Biochemist: The surface this binder covers is a patch of strand and neighbouring loops on a multi-ubiquitin domain-containing protein from Pseudomonadota, and the binder is a 79-residue minibinder.

The target sequence is MGDKQNGHQETYFFFVGGKKYETDQPVLTGLQIKARVADWDSSHDLVLEGRGNDPDRLIGDDERVPLDKDKGPLRFSSAPKASFG

The starting design is SEEARRRALERRYRRELERVVKKFGSKFEVDMVLVDEDNGVDPGFYLSKGKYEMLEISRKGKSFDEVMREIEERLRELQ

This is the structural model for those sequences.
């Protein structure tokens, strides 16, 4: 039964800083997320901000990040490459 | 700063949204409220059936109260 409709591709959202980004891909790598951000500073890491009490974590360039619409959009930030600490 | 102002506005929307969802019993659980730099406010909800919805609401030309009324109307449509 094909009653789900479609002429529409599913759209996924994510945020980097205060900017909203859209994609039709359900999974992006860290590199792909960085590539969406204009003028990404190559000296910075991509950070996935934790929800609630979860810690923030670094996202590697090859790491696959699901953007599953059933779990809500992700918020990323850009951080200078860590000094120790 | 602009980010600090956005975060403060996100907290204000979240606080009011927590009150508003109580009108719907247990149908919605507020997840996050995002204010973007293009004058959007995007509240996200877990629905009681485990589905997630994120509304995309413009703040342009609207008071805080007008945006909250719009969100509430959208929640009535979703429940």
């Amino acid at each position: 039964m094909g009653d789900k409709q479609n002429g529409h591709q599913e759209t996924y959202f994510f945020f980097v800083g205060g900017k909203k980004y859209e994609t039709d891909q359900p999974v992006l790598t860290g590199l792909q997320i960085k590539a969406r951000v204009a003028d990404w500073d190559s000296s910075h890491d991509l950070v996935l901000e934790g929800r609630g009490n979860d810690p923030d974590r670094l996202i590697g360039d090859d790491e696959r990040v699901p953007l599953d619409k059933d779990k809500g959009p992700l918020r990323f930030s850009s951080a200078p490459k860590a000094s120790f600490g | 700063s602009e980010e600090a102002r956005r975060r403060a506005l996100e907290r204000r929307y979240r606080r009011e949204l927590e009150r508003v969802v109580k009108k719907f019993g247990s149908k919605f659980e507020v997840d996050m409220v995002l204010v973007d730099e293009d004058n959007g406010v995007d509240p996200g909800f877990y629905l009681s059936k485990g589905k997630y919805e994120m509304l995309e609401i413009s703040r342009k030309g609207k008071s805080f109260d007008e945006v909250m009324r719009e969100i509430e109307e959208r929640l009535r449509e979703l429940q």

How does it sit there?

Structural biologist: Every structure and binding outcome here is a computed prediction, not a measurement. The binder's first helix lies by target E49 and R75. Its strands and a loop cover target F15, G18 and K20, and reach R51 and the loop from D70 to P73. Each trial changes the running best and is compared with it.

Biochemist: Trial 1 makes R7N in the first helix and E37D in the loop. What happens?

Structural biologist: It underperforms in silico. Binder R7 forms a salt bridge with target E49, which neutral asparagine cannot do, and binder E37 makes a backbone hydrogen bond with target G18. The variant has no reliable placement, so its own contacts are unknown.

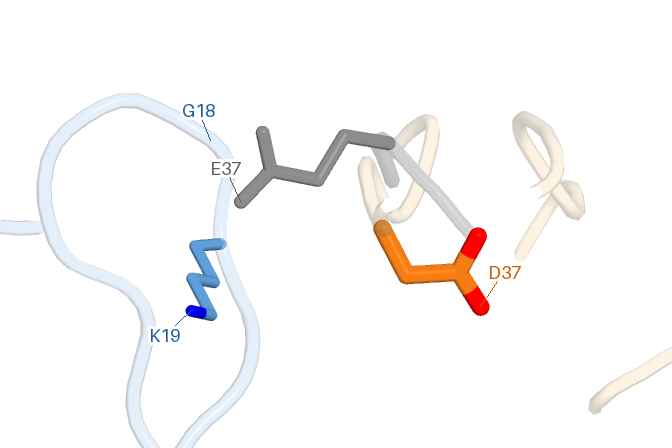
E37D near target G18 and K19, with the old side chain gray, the new one orange and target residues blue, as in all the close-ups. Dashes in these pictures mark polar contacts in a single prediction; a bond that most other predictions lack is treated as absent in the text.

Biochemist: Trial 2 combines R6W, E37R and M54T?

Structural biologist: That is predicted to be deleterious, and the binding geometry is uncertain. Removing binder R6 might ease repulsion from target R75, but E37R reverses a charge beside target G18, and threonine has less reach than the M54 that rests on target P73.

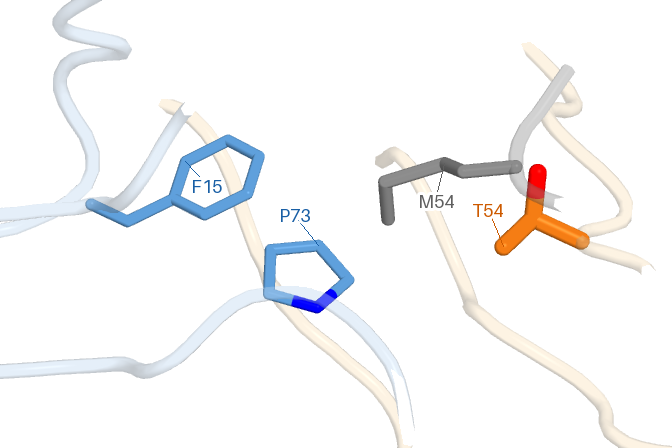
M54T with target F15 and P73.

Biochemist: What about R7W, E37T and E56M in trial 3?

Structural biologist: The variant underperforms in silico, without settling into a position. Tryptophan cannot replace the salt bridge to target E49, while the other changes alter residues lying against target G18 and F13. Any of them could be responsible.

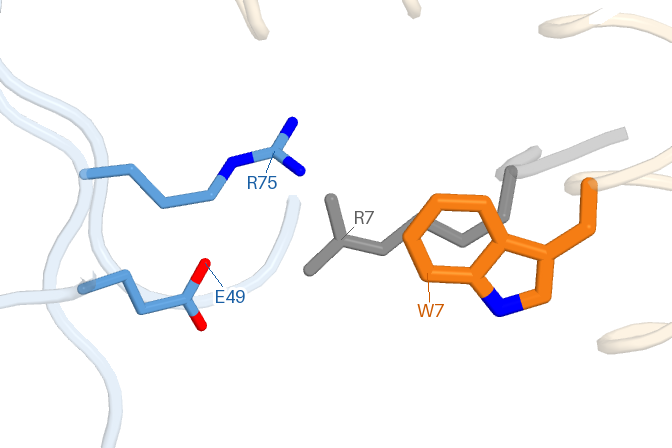
R7W with target E49 and R75, the variant laid onto the earlier pose.

Biochemist: Trial 4 has E10W in the helix and L34M in the first strand.

Structural biologist: The pair is predicted to be deleterious. Binder E10 pairs with target R75, and L34 leans on target F15. Methionine stays hydrophobic, so the lost charge is the likelier cause, though there is no trustworthy complex to inspect.

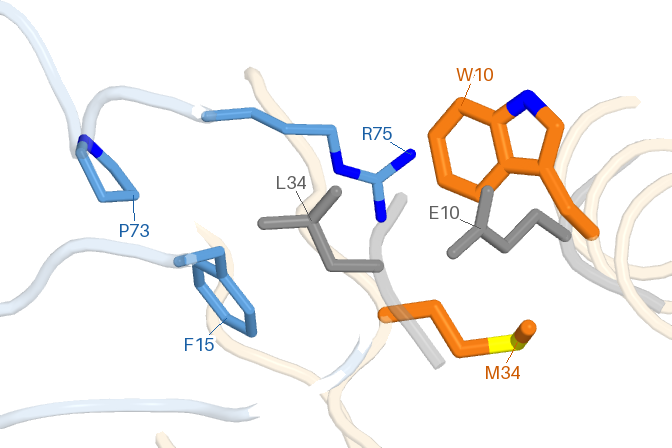
L34M and E10W with target F15, P73 and R75, the variant laid onto the earlier pose.

Biochemist: And trial 5, with D36S and E37N?

Structural biologist: It underperforms in silico and cannot be placed with confidence. Binder D36 only grazes target F15, G18 and K20, next to the backbone bond made by E37. Removing both acids may weaken attraction to the nearby target lysines. The starting design remains the running best.

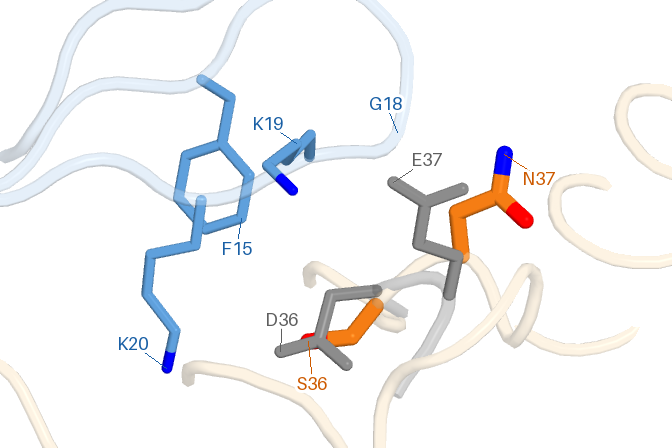
E37N and D36S with target F15, G18, K19 and K20, the variant laid onto the earlier pose.

Biochemist: Trial 6 makes M32I, L34I and D42N, all in strands.

Structural biologist: This outperforms in silico and becomes the running best. The binder shifts, and I32 makes a backbone hydrogen bond to target R75, where methionine only brushed R51 and P73. Binder I34 leaves target F15, and N42 gives up the salt bridge to target K20. In the helix, R6 now pairs with target E49, and R7 escapes the like charge of target R75. Isoleucine suits strands, which may help, but no single change can take the credit.

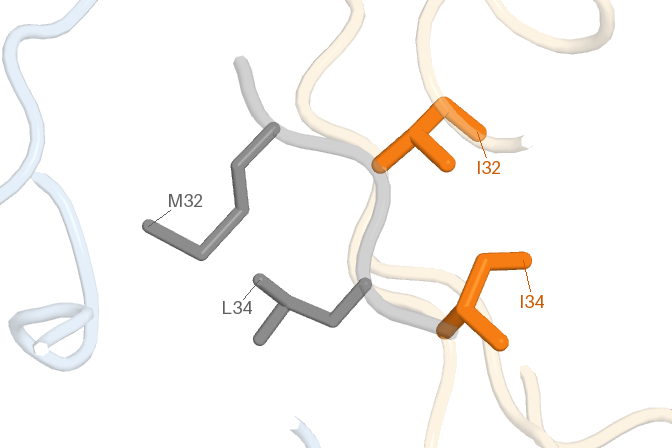
L34I and M32I, the old binder laid onto the new pose, with no target residue close enough to draw.

Biochemist: Trial 7 puts N39D and Y46D into the second strand.

Structural biologist: They are predicted to be beneficial, and both carry forward. Neither old residue has a persistent target contact, and of the new ones only D46 skims target K71. Binder D36 moves from target K19 onto G18. Added negative charge may suit this lysine-rich surface, but the contacts explain little.

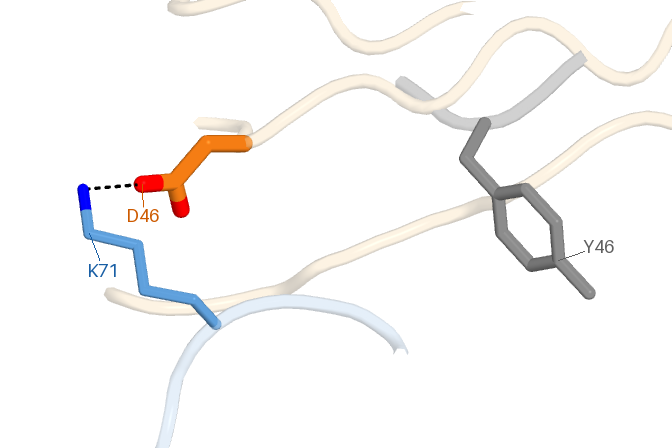
Y46D with target K71, the old binder laid onto the new pose.

Biochemist: How do R7E, I34V and E56M fare in trial 8?

Structural biologist: They underperform in silico by a wide margin, leaving no dependable arrangement. In the running best, binder R7 forms salt bridges with target E49 and D56, so glutamate would face like charges. The binder's E56 also surrenders its salt bridge to target K20, and valine shortens a side chain near target G17 and G18.

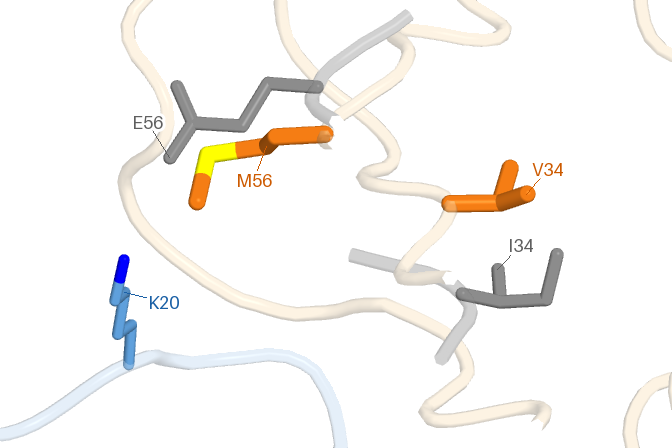
E56M and I34V with target K20, the variant laid onto the earlier pose.

Biochemist: Trial 9 changes the first strand with V33K and D36Y.

Structural biologist: The prediction is strongly deleterious, with the docking unresolved. Binder V33 nestles against target F15 and R75, where lysine would bring a positive charge to an aromatic ring and an arginine. Binder D36 makes a backbone bond with target G18, which a bulky ring might disturb.

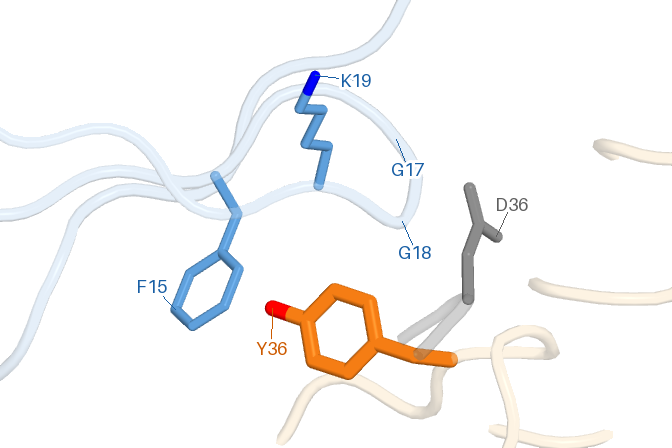
D36Y with target F15, G17, G18 and K19, the variant laid onto the earlier pose.

Biochemist: Trial 10 is V30A alone.

Structural biologist: It underperforms in silico. Neither side chain holds a contact with the target, so the effect is probably indirect. Binder I32 and I34 gain packing, but V33 and V35 come off target F15, and binder R7 nears the like charge of target R75.

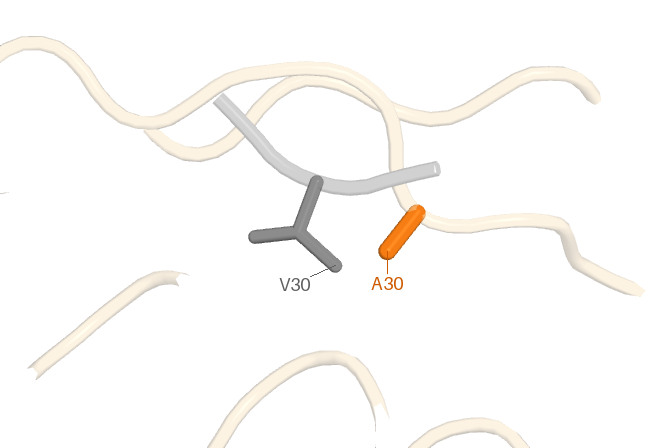
V30A, with no target residue close enough to draw.

Biochemist: Trial 11 restores the tyrosine, D46Y.

Structural biologist: That is predicted to be deleterious. Tyrosine lies against target K71 and hydrogen bonds to its backbone, more than aspartate manages, but binder V35 loses target F15 and D36 loses its packing against G18. The local gain may come at the expense of the fit elsewhere.

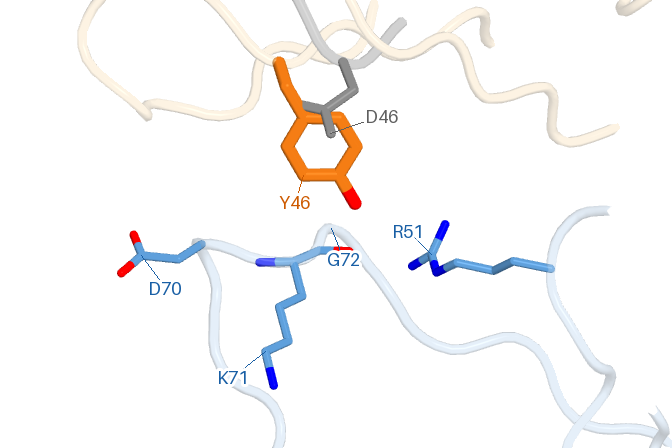
D46Y with target R51, D70, K71 and G72.

Biochemist: What do V33A, Y52F and M54Q do in trial 12?

Structural biologist: Together they underperform in silico. Binder A33 keeps target F15 but loses R75, F52 keeps target K71 and G72 but loses P73, and Q54 keeps target P73 but loses F15. Smaller or more polar side chains seem to cover these rings less fully.

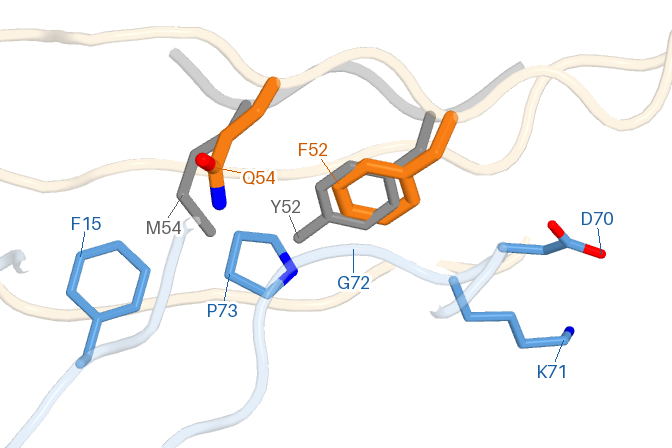
Y52F and M54Q with target F15, D70, K71, G72 and P73.

Biochemist: Trial 13 tries E3T, E10Y and D36T.

Structural biologist: These are predicted to be highly deleterious, and no clear binding mode emerges. Binder E3 and E10 both sit near the like charge of target E49, so neutral replacements might offer relief. But E10 also forms the salt bridge with target R75, and D36 holds target G18, which may matter more.

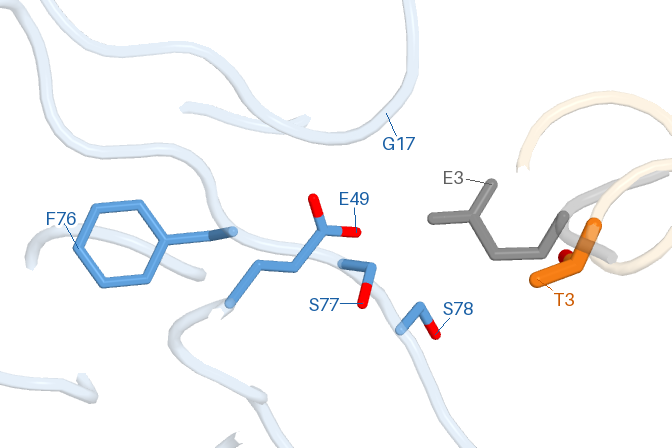
E3T with target G17, E49, F76, S77 and S78, the variant laid onto the earlier pose.

Biochemist: Trial 14 joins V30A with R14K in the helix and G40N in the second strand.

Structural biologist: The combination outperforms in silico and is the new running best. None of these positions holds a target contact, before or after. The binder shifts, bringing I32 against target R51 and R7 against target R75, while R7 loses its salt bridge to target D56. The contacts do not explain the gain. Since V30A alone underperforms, its companions evidently matter.

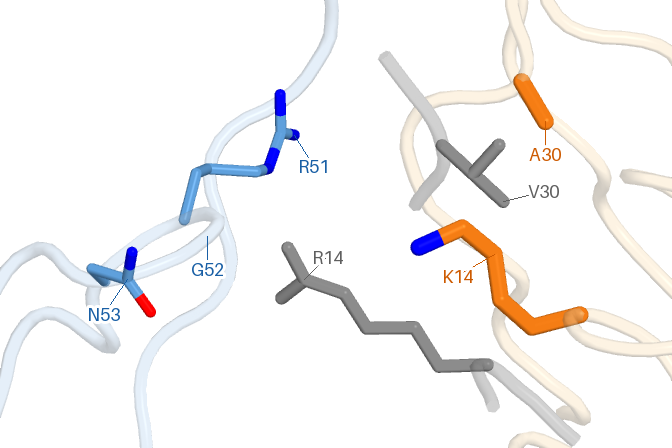
R14K and V30A with target R51, G52 and N53.

Biochemist: And R7Q with D31S, in trial 15?

Structural biologist: They are predicted to be deleterious. Binder Q7 loses the salt bridge with target E49 and the packing against R75. Binder S31 only brushes target R51, with which aspartate formed a salt bridge. The binder moves, and its D46 loses a salt bridge to target K71 that the running best has acquired. Neutral polar groups appear to be poor substitutes for these charge pairs.

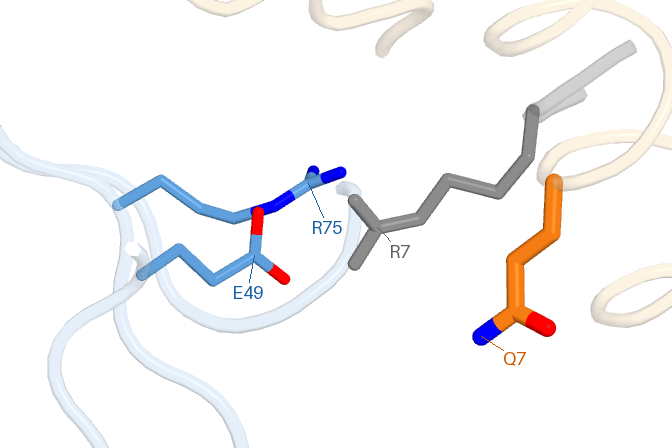
R7Q with target E49 and R75.

Biochemist: Trial 16 is the single change D46F.

Structural biologist: It outperforms in silico by a large margin and carries forward. Phenylalanine gives up that salt bridge and only skims target D70 and K71, but binder Y52 gains packing against target D70 and P73. The ring may help seat Y52 on this loop. Aromatic character alone is no explanation, since tyrosine underperforms in trial 11. Either its hydroxyl or the different background could account for that.

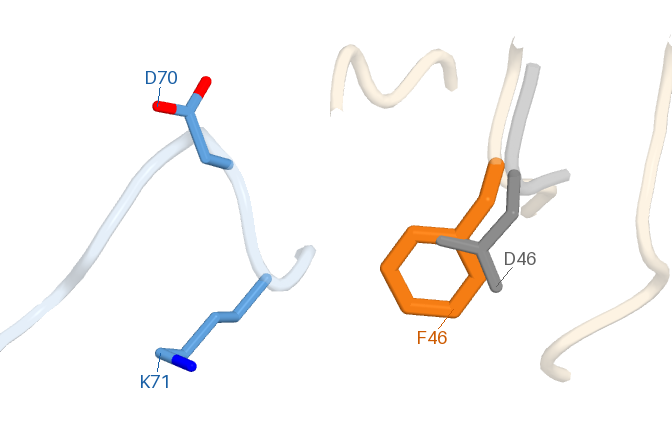
D46F with target D70 and K71.

Biochemist: Trial 17 brings R7S, E10H and D36E.

Structural biologist: The variant underperforms severely in silico, and its position is uncertain. Serine and histidine remove the helix's salt bridges to target E49 and R75, a plausible cause. D36E keeps its charge, at a position now only lightly touching target G18.

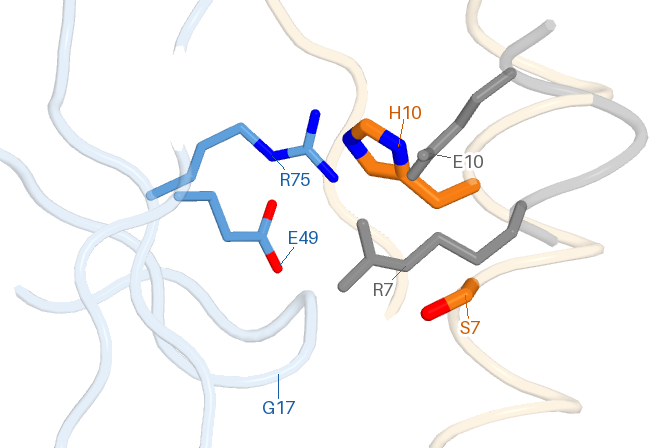
R7S and E10H with target G17, E49 and R75.

Biochemist: What of trial 18, with E10W, F46W and G50L?

Structural biologist: It is predicted to be strongly deleterious, with no credible placement. The binder again loses its acidic partner for target R75. Tryptophan at 46 and leucine at 50 also add bulk beside target D70, possibly crowding that loop.

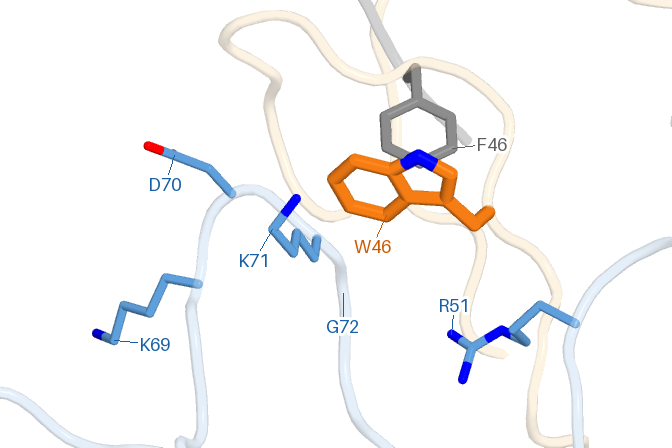
F46W with target R51, K69, D70, K71 and G72, the variant laid onto the earlier pose.

Biochemist: Trial 19 makes I32E, D36Y and Y52N.

Structural biologist: It falls well short, greatly underperforming in silico. Binder E32 only grazes target R51 despite the opposite charge, whereas isoleucine lay against it. Binder Y36 gains target F15 and K20, but E37 loses its packing against G18 and N42 loses F15. Binder N52 hydrogen bonds to the backbone of target K69 and G72, yet gives up the tyrosine's packing along K71 to P73. The new contacts apparently cannot repay the lost coverage.

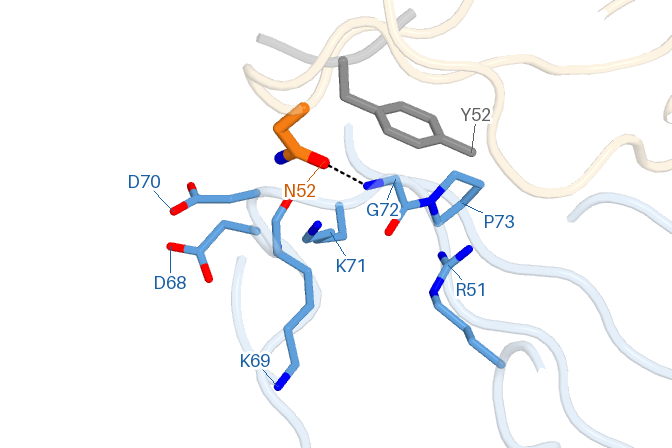
Y52N with target R51 and the stretch from D68 to P73.

Biochemist: Which design is best overall?

Structural biologist: The one from trial 16, which far outperforms the start in silico and has a confidently predicted interface. Relative to the start it carries R14K, V30A, M32I, L34I, N39D, G40N, D42N and Y46F.

Its sequence is SEEARRRALERRYKRELERVVKKFGSKFEADIVIVDEDDNVNPGFFLSKGKYEMLEISRKGKSFDEVMREIEERLRELQ

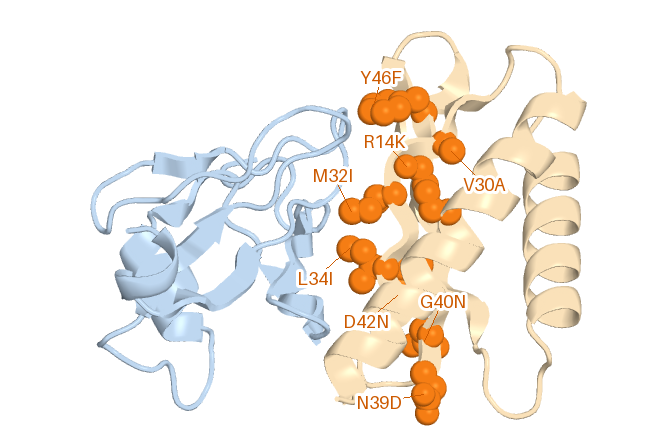
The whole final complex, with the target pale blue, the binder pale orange and side chains that differ from the start as orange spheres.

Biochemist: So what does this target want from a binder?

Structural biologist: The predictions favor complementary charges around a packed centre. Binder R7 pairs with target E49, E10 with R75, D31 with R51, and E56 with K20. Hydrophobic side chains suit binder positions 32, 34 and 54: I32 lies against target R51, I34 against F15 and R75, and M54 against F15 and P73. Binder N42 also touches target F15, and E37 holds target G18 through its backbone. Along target D70 to P73, the predictions favor tyrosine at binder position 52, with phenylalanine at 46, the one beneficial change shown alone against the design it replaces.

They disfavor removing the charges at binder positions 7 and 10, replacing D36 or E37, putting a charge at 32 or 33, and shrinking the side chains at 52 and 54. Those warnings come from combined changes, so they are less certain for any one position. An added hydrogen bond also seems a poor trade when it costs packing elsewhere on this surface.